Scientist: The most distinctive residue at this site is a phenylalanine in a loop, beside a group of helices. The target is the transcriptional regulator CitB from Vibrio cholerae, possibly just one domain: MNQRHVDELFNFQAKTDQLDGLPKGIDELTLIKIQEIYHHEPQAAYTAELLGQAIGISKTTARRYLEYCVASGFLEACIQHGRVGRPERLYQKR

The binder is a nanobody, numbered sequentially along its chain, and starts as: QVQLQESGGGSVQAGGSLKLSCAASGRTDDINTYGWFRQAPGQDREFVATINFFGVSRYADSVKGRFTISRDNAKNTGYLQMNSLKPEDTAVYYCAAREFFARGNEGDYDYWGQGTQVTVSS

A model of the two together, with the target as the first chain:
């Protein structure tokens, strides 16, 4: 039974049944939004901050989703070099 | 560029089980979604089940609790386990695939197999 109306503070904690194959805290609708970006621009590359801005979620939440996409094989990550400050991960299609 | 080949069809008595396979070849790293559809004689093709890259599945009401869709991404293969088969499950079963998210609308799928016959006798 899918949960459709639980609104909690950070809202990505939908009451997702583990039977759907998604980890707790990973929402299918958000994964679809991410997939749509890369479907429209297969060469796109995003940091967690830029992806979060693009789909309207926090950097922390975006990083969680992007790392899930890497672990599942949908995306790959590399190090963004040449920037002032710490290097950041850049997420792109393989 | 993607080719789909179904296998595992055949004849079975009512109450029996079959497992269908859909082997994908070609540019398989573009496959996001596998779908299963079926068509009985004189009927429109109907949705059976779909599973996306992340393992999220959906089923037609007529098969919920009896059929299980799964996939093995390393083998580029989708599966449909069909249990408690009924004569009304008799149909040609088609595997379909899409490089993006898809649900039960057959028009969304980019690639199709040629179908495998499932016959359930009483």
């Amino acid at each position: 039974m899918n949960q459709r109306h639980v609104d909690e503070l950070f809202n990505f904690q939908a009451k997702t049944d583990q039977l759907d194959g998604l980890p707790k805290g990973i929402d299918e609708l958000t994964l679809i939004k991410i997939q749509e970006i890369y479907h429209h621009e297969p060469q796109a590359a995003y940091t967690a901050e830029l992806l979060g801005q693009a789909i309207g979620i926090s950097k922390t939440t975006a990083r969680r989703y992007l790392e899930y996409c890497v672990a599942s094989g949908f995306l790959e990550a590399c190090i963004q070099h040449g920037r002032v400050g710490r290097p950041e991960r850049l997420y792109q299609k393989r | 560029q993607v080719q789909l080949q179904e296998s595992g069809g055949g004849s079975v008595q009512a109450g029996g089980s079959l497992k269908l396979s859909c082997a994908a070849s070609g540019r398989t790293d573009d496959i996001n979604t596998y779908g299963w559809f079926r068509q009985a004689p004189g009927q429109d093709r109907e949705f059976v089940a779909t599973i996306n890259f992340f393992g999220v599945s959906r089923y037609a009401d007529s098969v919920k609790g009896r059929f299980t869709i799964s996939r093995d991404n390393a083998k580029n293969t989708g599966y449909l386990q069909m249990n408690s088969l009924k004569p009304e499950d008799t149909a040609v079963y088609y595997c379909a695939a899409r490089e993006f998210f898809a649900r039960g609308n057959e028009g969304d799928y980019d690639y199709w197999g040629q179908g495998t016959q499932v016959t359930v006798s009483s």

Colleague: The structures are computed, as is every verdict on whether binding rises, falls or holds. Each mutant is compared with the incumbent, the best design so far.

Scientist: What does F54I/F100S do?

Colleague: These CDR2 and CDR3 phenylalanines have no assignable partners, because the starting design has no reliable pose. The pair is predicted to weaken binding. The mutant's pose is uncertain too, so contacts offer no explanation.

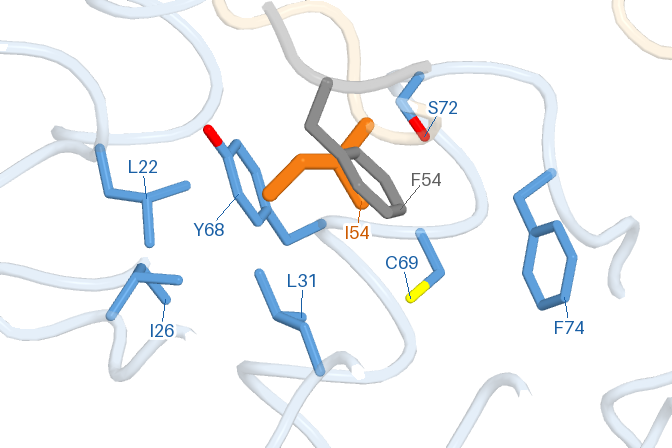
F54I near target L31, Y68 and F74, with the old side chain gray, the new one orange and target residues blue. Dashes in these pictures mark polar contacts in a single prediction; some don't hold up in repeat predictions, and the text doesn't count them.

Scientist: And D29T, in CDR1?

Colleague: D29 likewise has no known partner. The edit brings a predicted gain and becomes the incumbent. A pose emerges, but T29 makes no lasting target contact, so any benefit from removing the charge is presumably indirect.

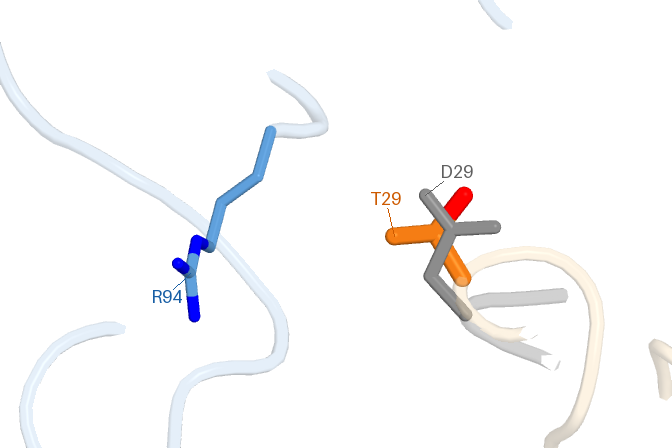
D29T with target R94.

Scientist: What about N32E/F101R?

Colleague: Binder N32 grazes target Q35 and F74, while F101 rests on target I32. The predicted loss is large. No dependable pose remains, and neither new charge can be blamed individually.

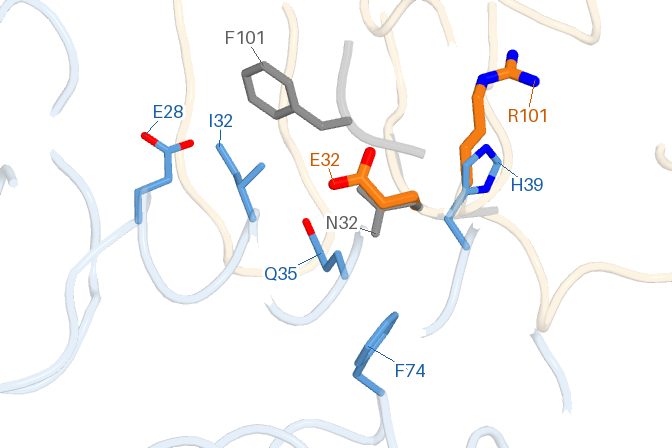
An overlay of N32E/F101R near target I32, Q35 and F74.

Scientist: Suppose the edit is F101Y alone?

Colleague: That adds a hydroxyl to the ring lying against target I32. Predicted binding is essentially unchanged, so the incumbent stays. The pose moves and binder N32 hydrogen-bonds to target Q35, but tyrosine keeps the same packing, which probably explains the tie.

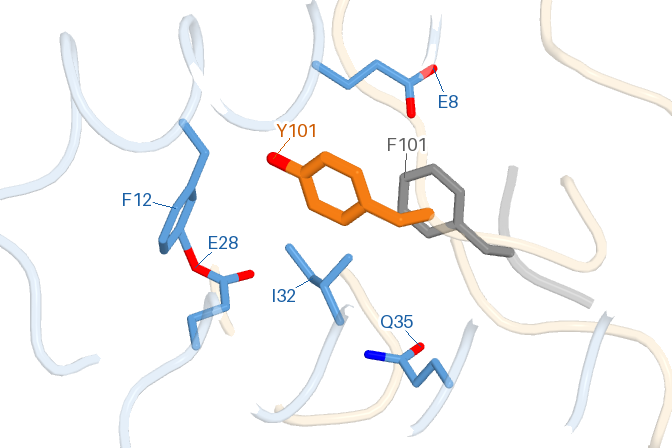
F101Y near target I32 and Q35.

Scientist: How does N32E/S57R/F101R fare?

Colleague: It adds to the earlier pair an edit at S57, which brushes target L19. It is predicted to weaken binding sharply. The pose is again unresolved, so R57 does not rescue that pair.

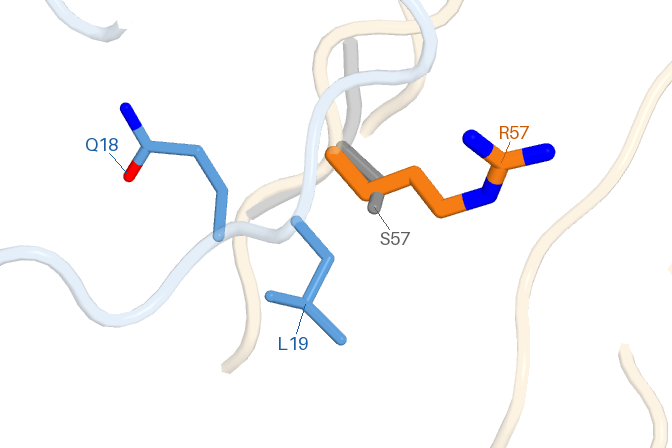
An overlay of S57R near target Q18 and L19.

Scientist: And N52L/F53L/R58H, all in CDR2?

Colleague: N52 hydrogen-bonds to target E28, R58 forms a salt bridge with it, and F53 lies against target G73 and F74. A large predicted loss follows, with no trustworthy pose. Stripping polar partners from E28 may contribute, though the edits are not separated.

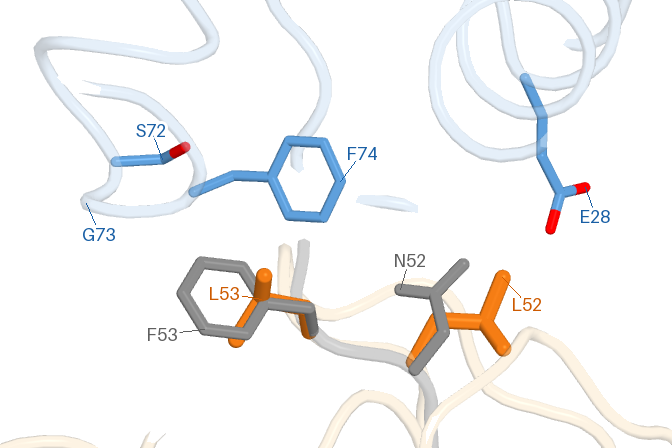
An overlay of N52L/F53L near target E28, G73 and F74.

Scientist: What happens with F53I/S57R/F101R?

Colleague: The old residues meet target G73 and F74, L19, and I32, respectively. This is a predicted gain, and the new incumbent. In a shifted pose, I53 packs on target F74, R57 skims D20 and G21, and R101 has no stable partner.

Binder N52 releases target E28, but new hydrogen bonds join binder N32 to Q35, the F54 backbone to Y68, and framework N73 to the S72 backbone. The new seating may matter more than any single side chain.

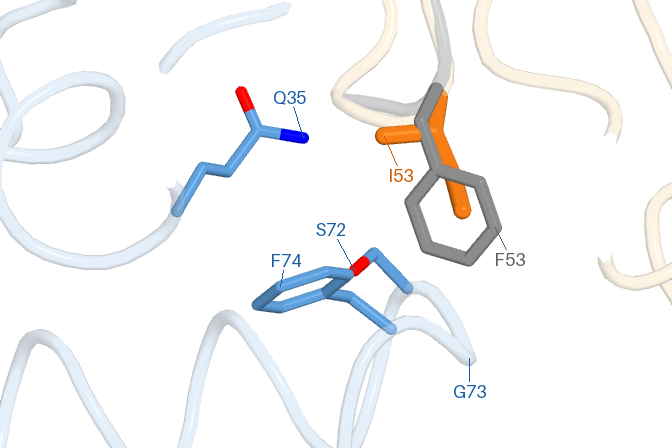
An overlay of F53I near target S72, G73 and F74.

Scientist: Then F54V/R58W/F100Y?

Colleague: F54 nestles among target L31, Q35, Y68, C69, S72 and F74. R58 just reaches F12 and Q13, and F100 covers Q35, E36 and H39. Binding is predicted to weaken greatly, and the pose becomes unreliable. Valine may underfill that largely nonpolar pocket, but the other edits could also be responsible.

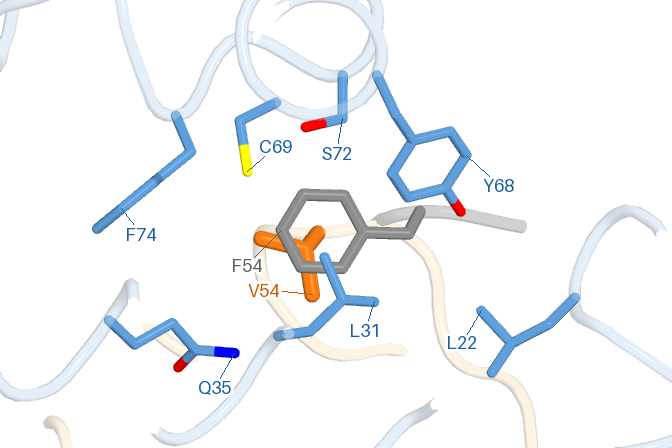
F54V near target L31, Y68 and F74.

Scientist: What comes of N32E/R98A/E99K/R103Y?

Colleague: N32 hydrogen-bonds to target Q35, while the CDR3 residues being replaced have no consistent target contact. The predicted gain is large, and all these edits carry forward. The pose shifts, and E32 keeps the Q35 bond, packs on target F74 and forms a salt bridge with K93. Y103 grazes target I32, while A98 and K99 make no lasting contact.

Binder R101 now packs on target I32 and Q35 and pairs with E36, although F54 leaves C69 and S72. The new charge pairs plausibly help. N32E also appeared in losing mutants, so its value may depend on its surroundings.

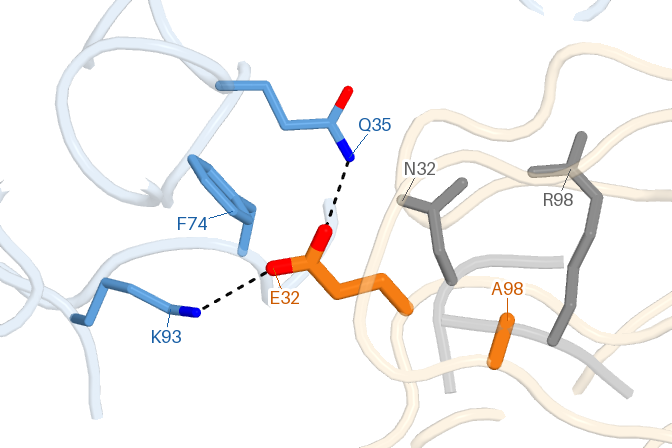
N32E and R98A with target Q35, F74 and K93.

Scientist: And R57H/R101Y?

Colleague: R57 lightly touches target L19 and D20, and R101 has that E36 salt bridge and its packing. The mutant is predicted to weaken binding substantially. H57 stays marginal, while Y101 packs on target H5 and I32. The missing bridge is a likely cause: aromatics at 101 served in an earlier pose, but cannot supply the charge used here.

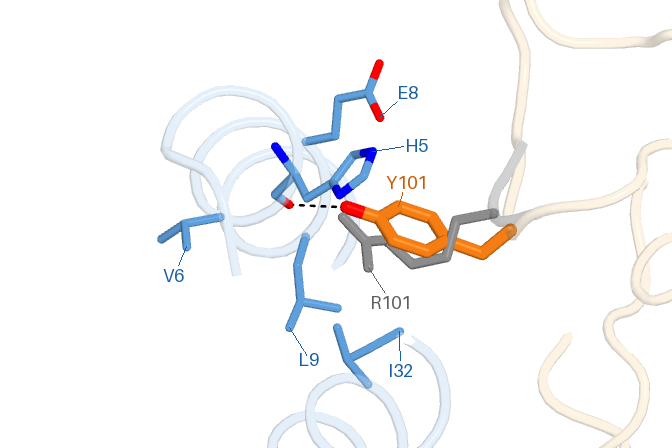
An overlay of R101Y near target H5 and I32.

Scientist: What about I53G/G55D/R57L/F100Y?

Colleague: I53 sits against target G73 and F74, and F100 against Q35, E36 and H39. G55 brushes target G21, and R57 brushes L19 and D20. The result is a heavy predicted loss, without a credible pose. Glycine removes the packing side chain at 53, one of several possible causes.

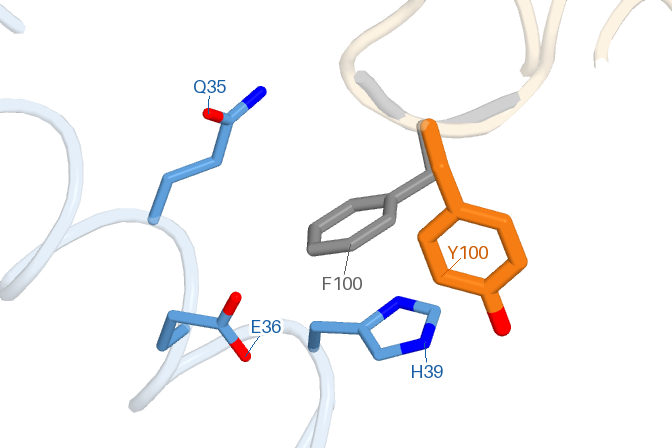
An overlay of F100Y near target Q35, E36 and H39.

Scientist: How about Y34W/R101K?

Colleague: Y34 has no regular target partner, while R101 engages target I32, Q35 and E36. The pair is predicted to strengthen binding and takes over as incumbent. K101 keeps the E36 bridge and both packs on and hydrogen-bonds to target H5, and binder N52 regains E28. Lysine may fit better, though W34, still without target contact, could help by shaping the binder.

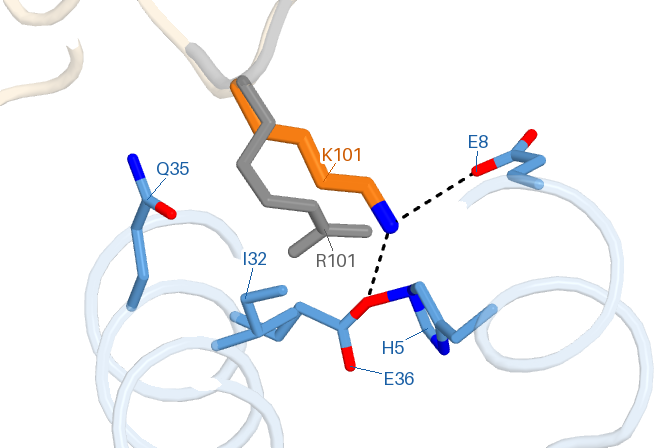
An overlay of R101K near target H5 and E36.

Scientist: And F100D by itself?

Colleague: F100 spans target Q35, E36 and H39. Predicted binding holds about level, and the incumbent stands. D100 and binder E32 both hydrogen-bond to and pack on target H39, and F54 adds packing on Y68. These contacts may offset the lost ring.

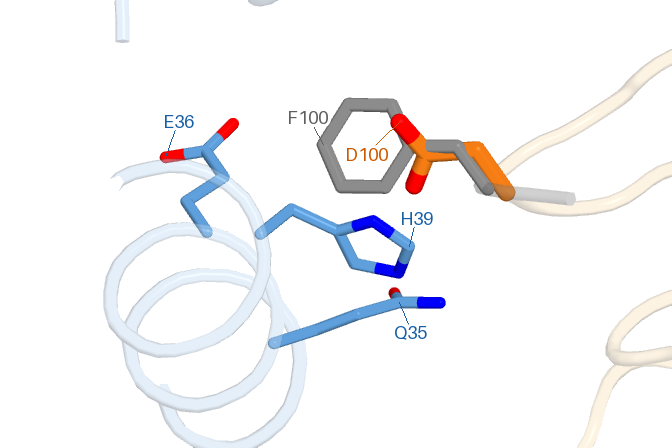
F100D near target Q35, E36 and H39.

Scientist: What does I53M/F100T give?

Colleague: Besides replacing that same ring, it alters I53, which packs on target G73 and F74 and bonds through its backbone to S72. There is a large predicted loss. M53 retains only F74, while T100 and binder E32 hydrogen-bond to target H39. Since aspartate was tolerated at 100, the poorer fit at 53 is a suspect, though unproven.

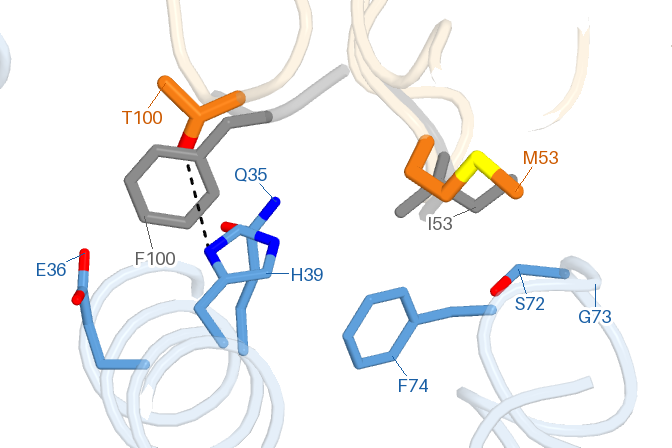
I53M/F100T near target H39, S72 and F74.

Scientist: And R58F?

Colleague: R58 lies on target F12 and forms a salt bridge with E28. This lone edit is predicted to weaken binding markedly. The pose shifts, and F58 still packs on F12 but cannot pair with E28, suggesting that packing is no substitute for the charge.

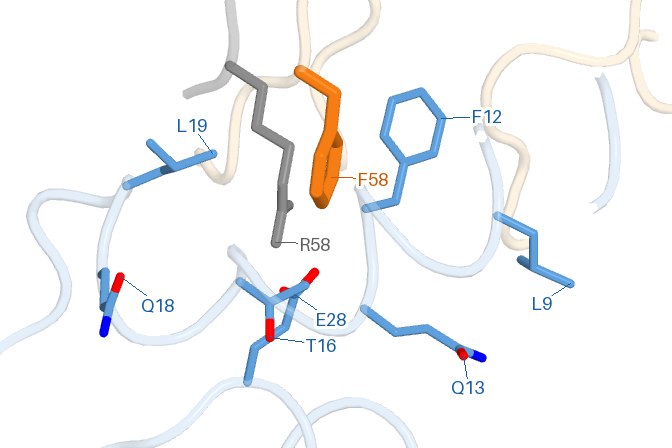
R58F near target F12 and E28.

Scientist: What about F54H/Y103W/G104N?

Colleague: F54 packs on target L31, Q35 and F74, with its backbone bonded to Y68. Y103 rests on target F12, which G104 skims. Predicted binding falls steeply, leaving no settled pose. Histidine may be too polar for the pocket, or the bulkier CDR3 may crowd F12.

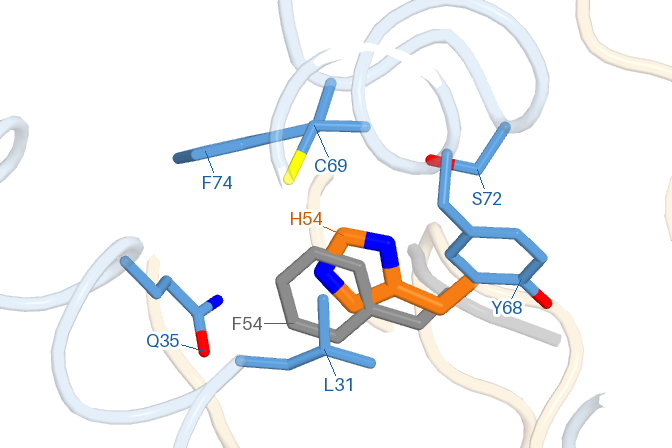
An overlay of F54H near target L31, Y68 and F74.

Scientist: And T29Q/Y59F/F100M?

Colleague: T29 has no firm target contact, Y59 grazes target T16, and F100 covers Q35, E36 and H39. This is a predicted loss. Q29 remains unengaged, and M100 keeps only H39. F59 packs on target L19 and makes a backbone hydrogen bond with D17, while binder E32 gains H39 and F54 packs on Y68. These contacts do not clearly explain the decline.

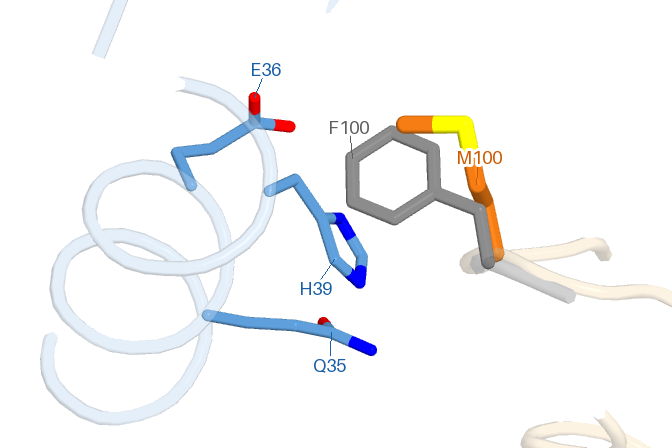
F100M near target Q35, E36 and H39.

Scientist: Which design is best overall?

Colleague: The incumbent carrying D29T/N32E/Y34W/F53I/S57R/R98A/E99K/F101K/R103Y. It has a confidently modelled interface and a large predicted gain over the start: QVQLQESGGGSVQAGGSLKLSCAASGRTTDIETWGWFRQAPGQDREFVATINIFGVRRYADSVKGRFTISRDNAKNTGYLQMNSLKPEDTAVYYCAAAKFKAYGNEGDYDYWGQGTQVTVSS

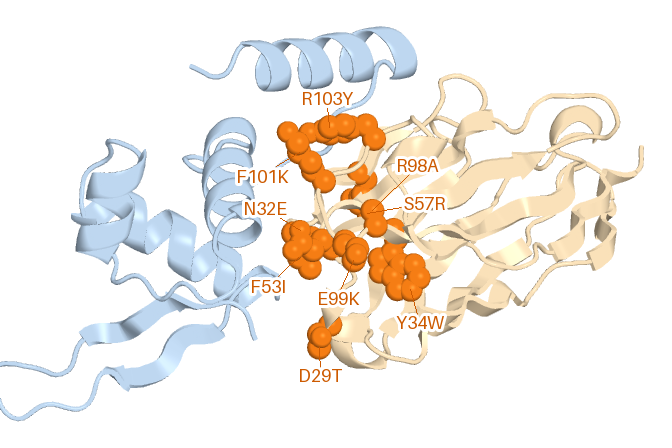
The final complex, target pale blue and binder pale orange, with side chains that differ from the start as orange spheres.

Scientist: So what does this target want from a binder?

Colleague: The predictions favor nonpolar packing flanked by matched charges. Binder I53 and F54 cover the region around target F74, V56 meets L22 and E28, and F47, T50 and Y103 gather around F12. Position 58 favors arginine for target E28, supported by N52. In this pose, 101 favors a positive side chain for target E36, and 32 an acidic one for K93. Framework K64 pairs with target D17, and N73 bonds to S72. Position 100, beside target H39, accepts phenylalanine or aspartate.

The predictions argue most directly against trading the charge at 58 for an aromatic ring. Doing so at 101, shrinking or adding polarity to F54, and replacing I53 also look unfavorable, though that evidence comes from combined edits.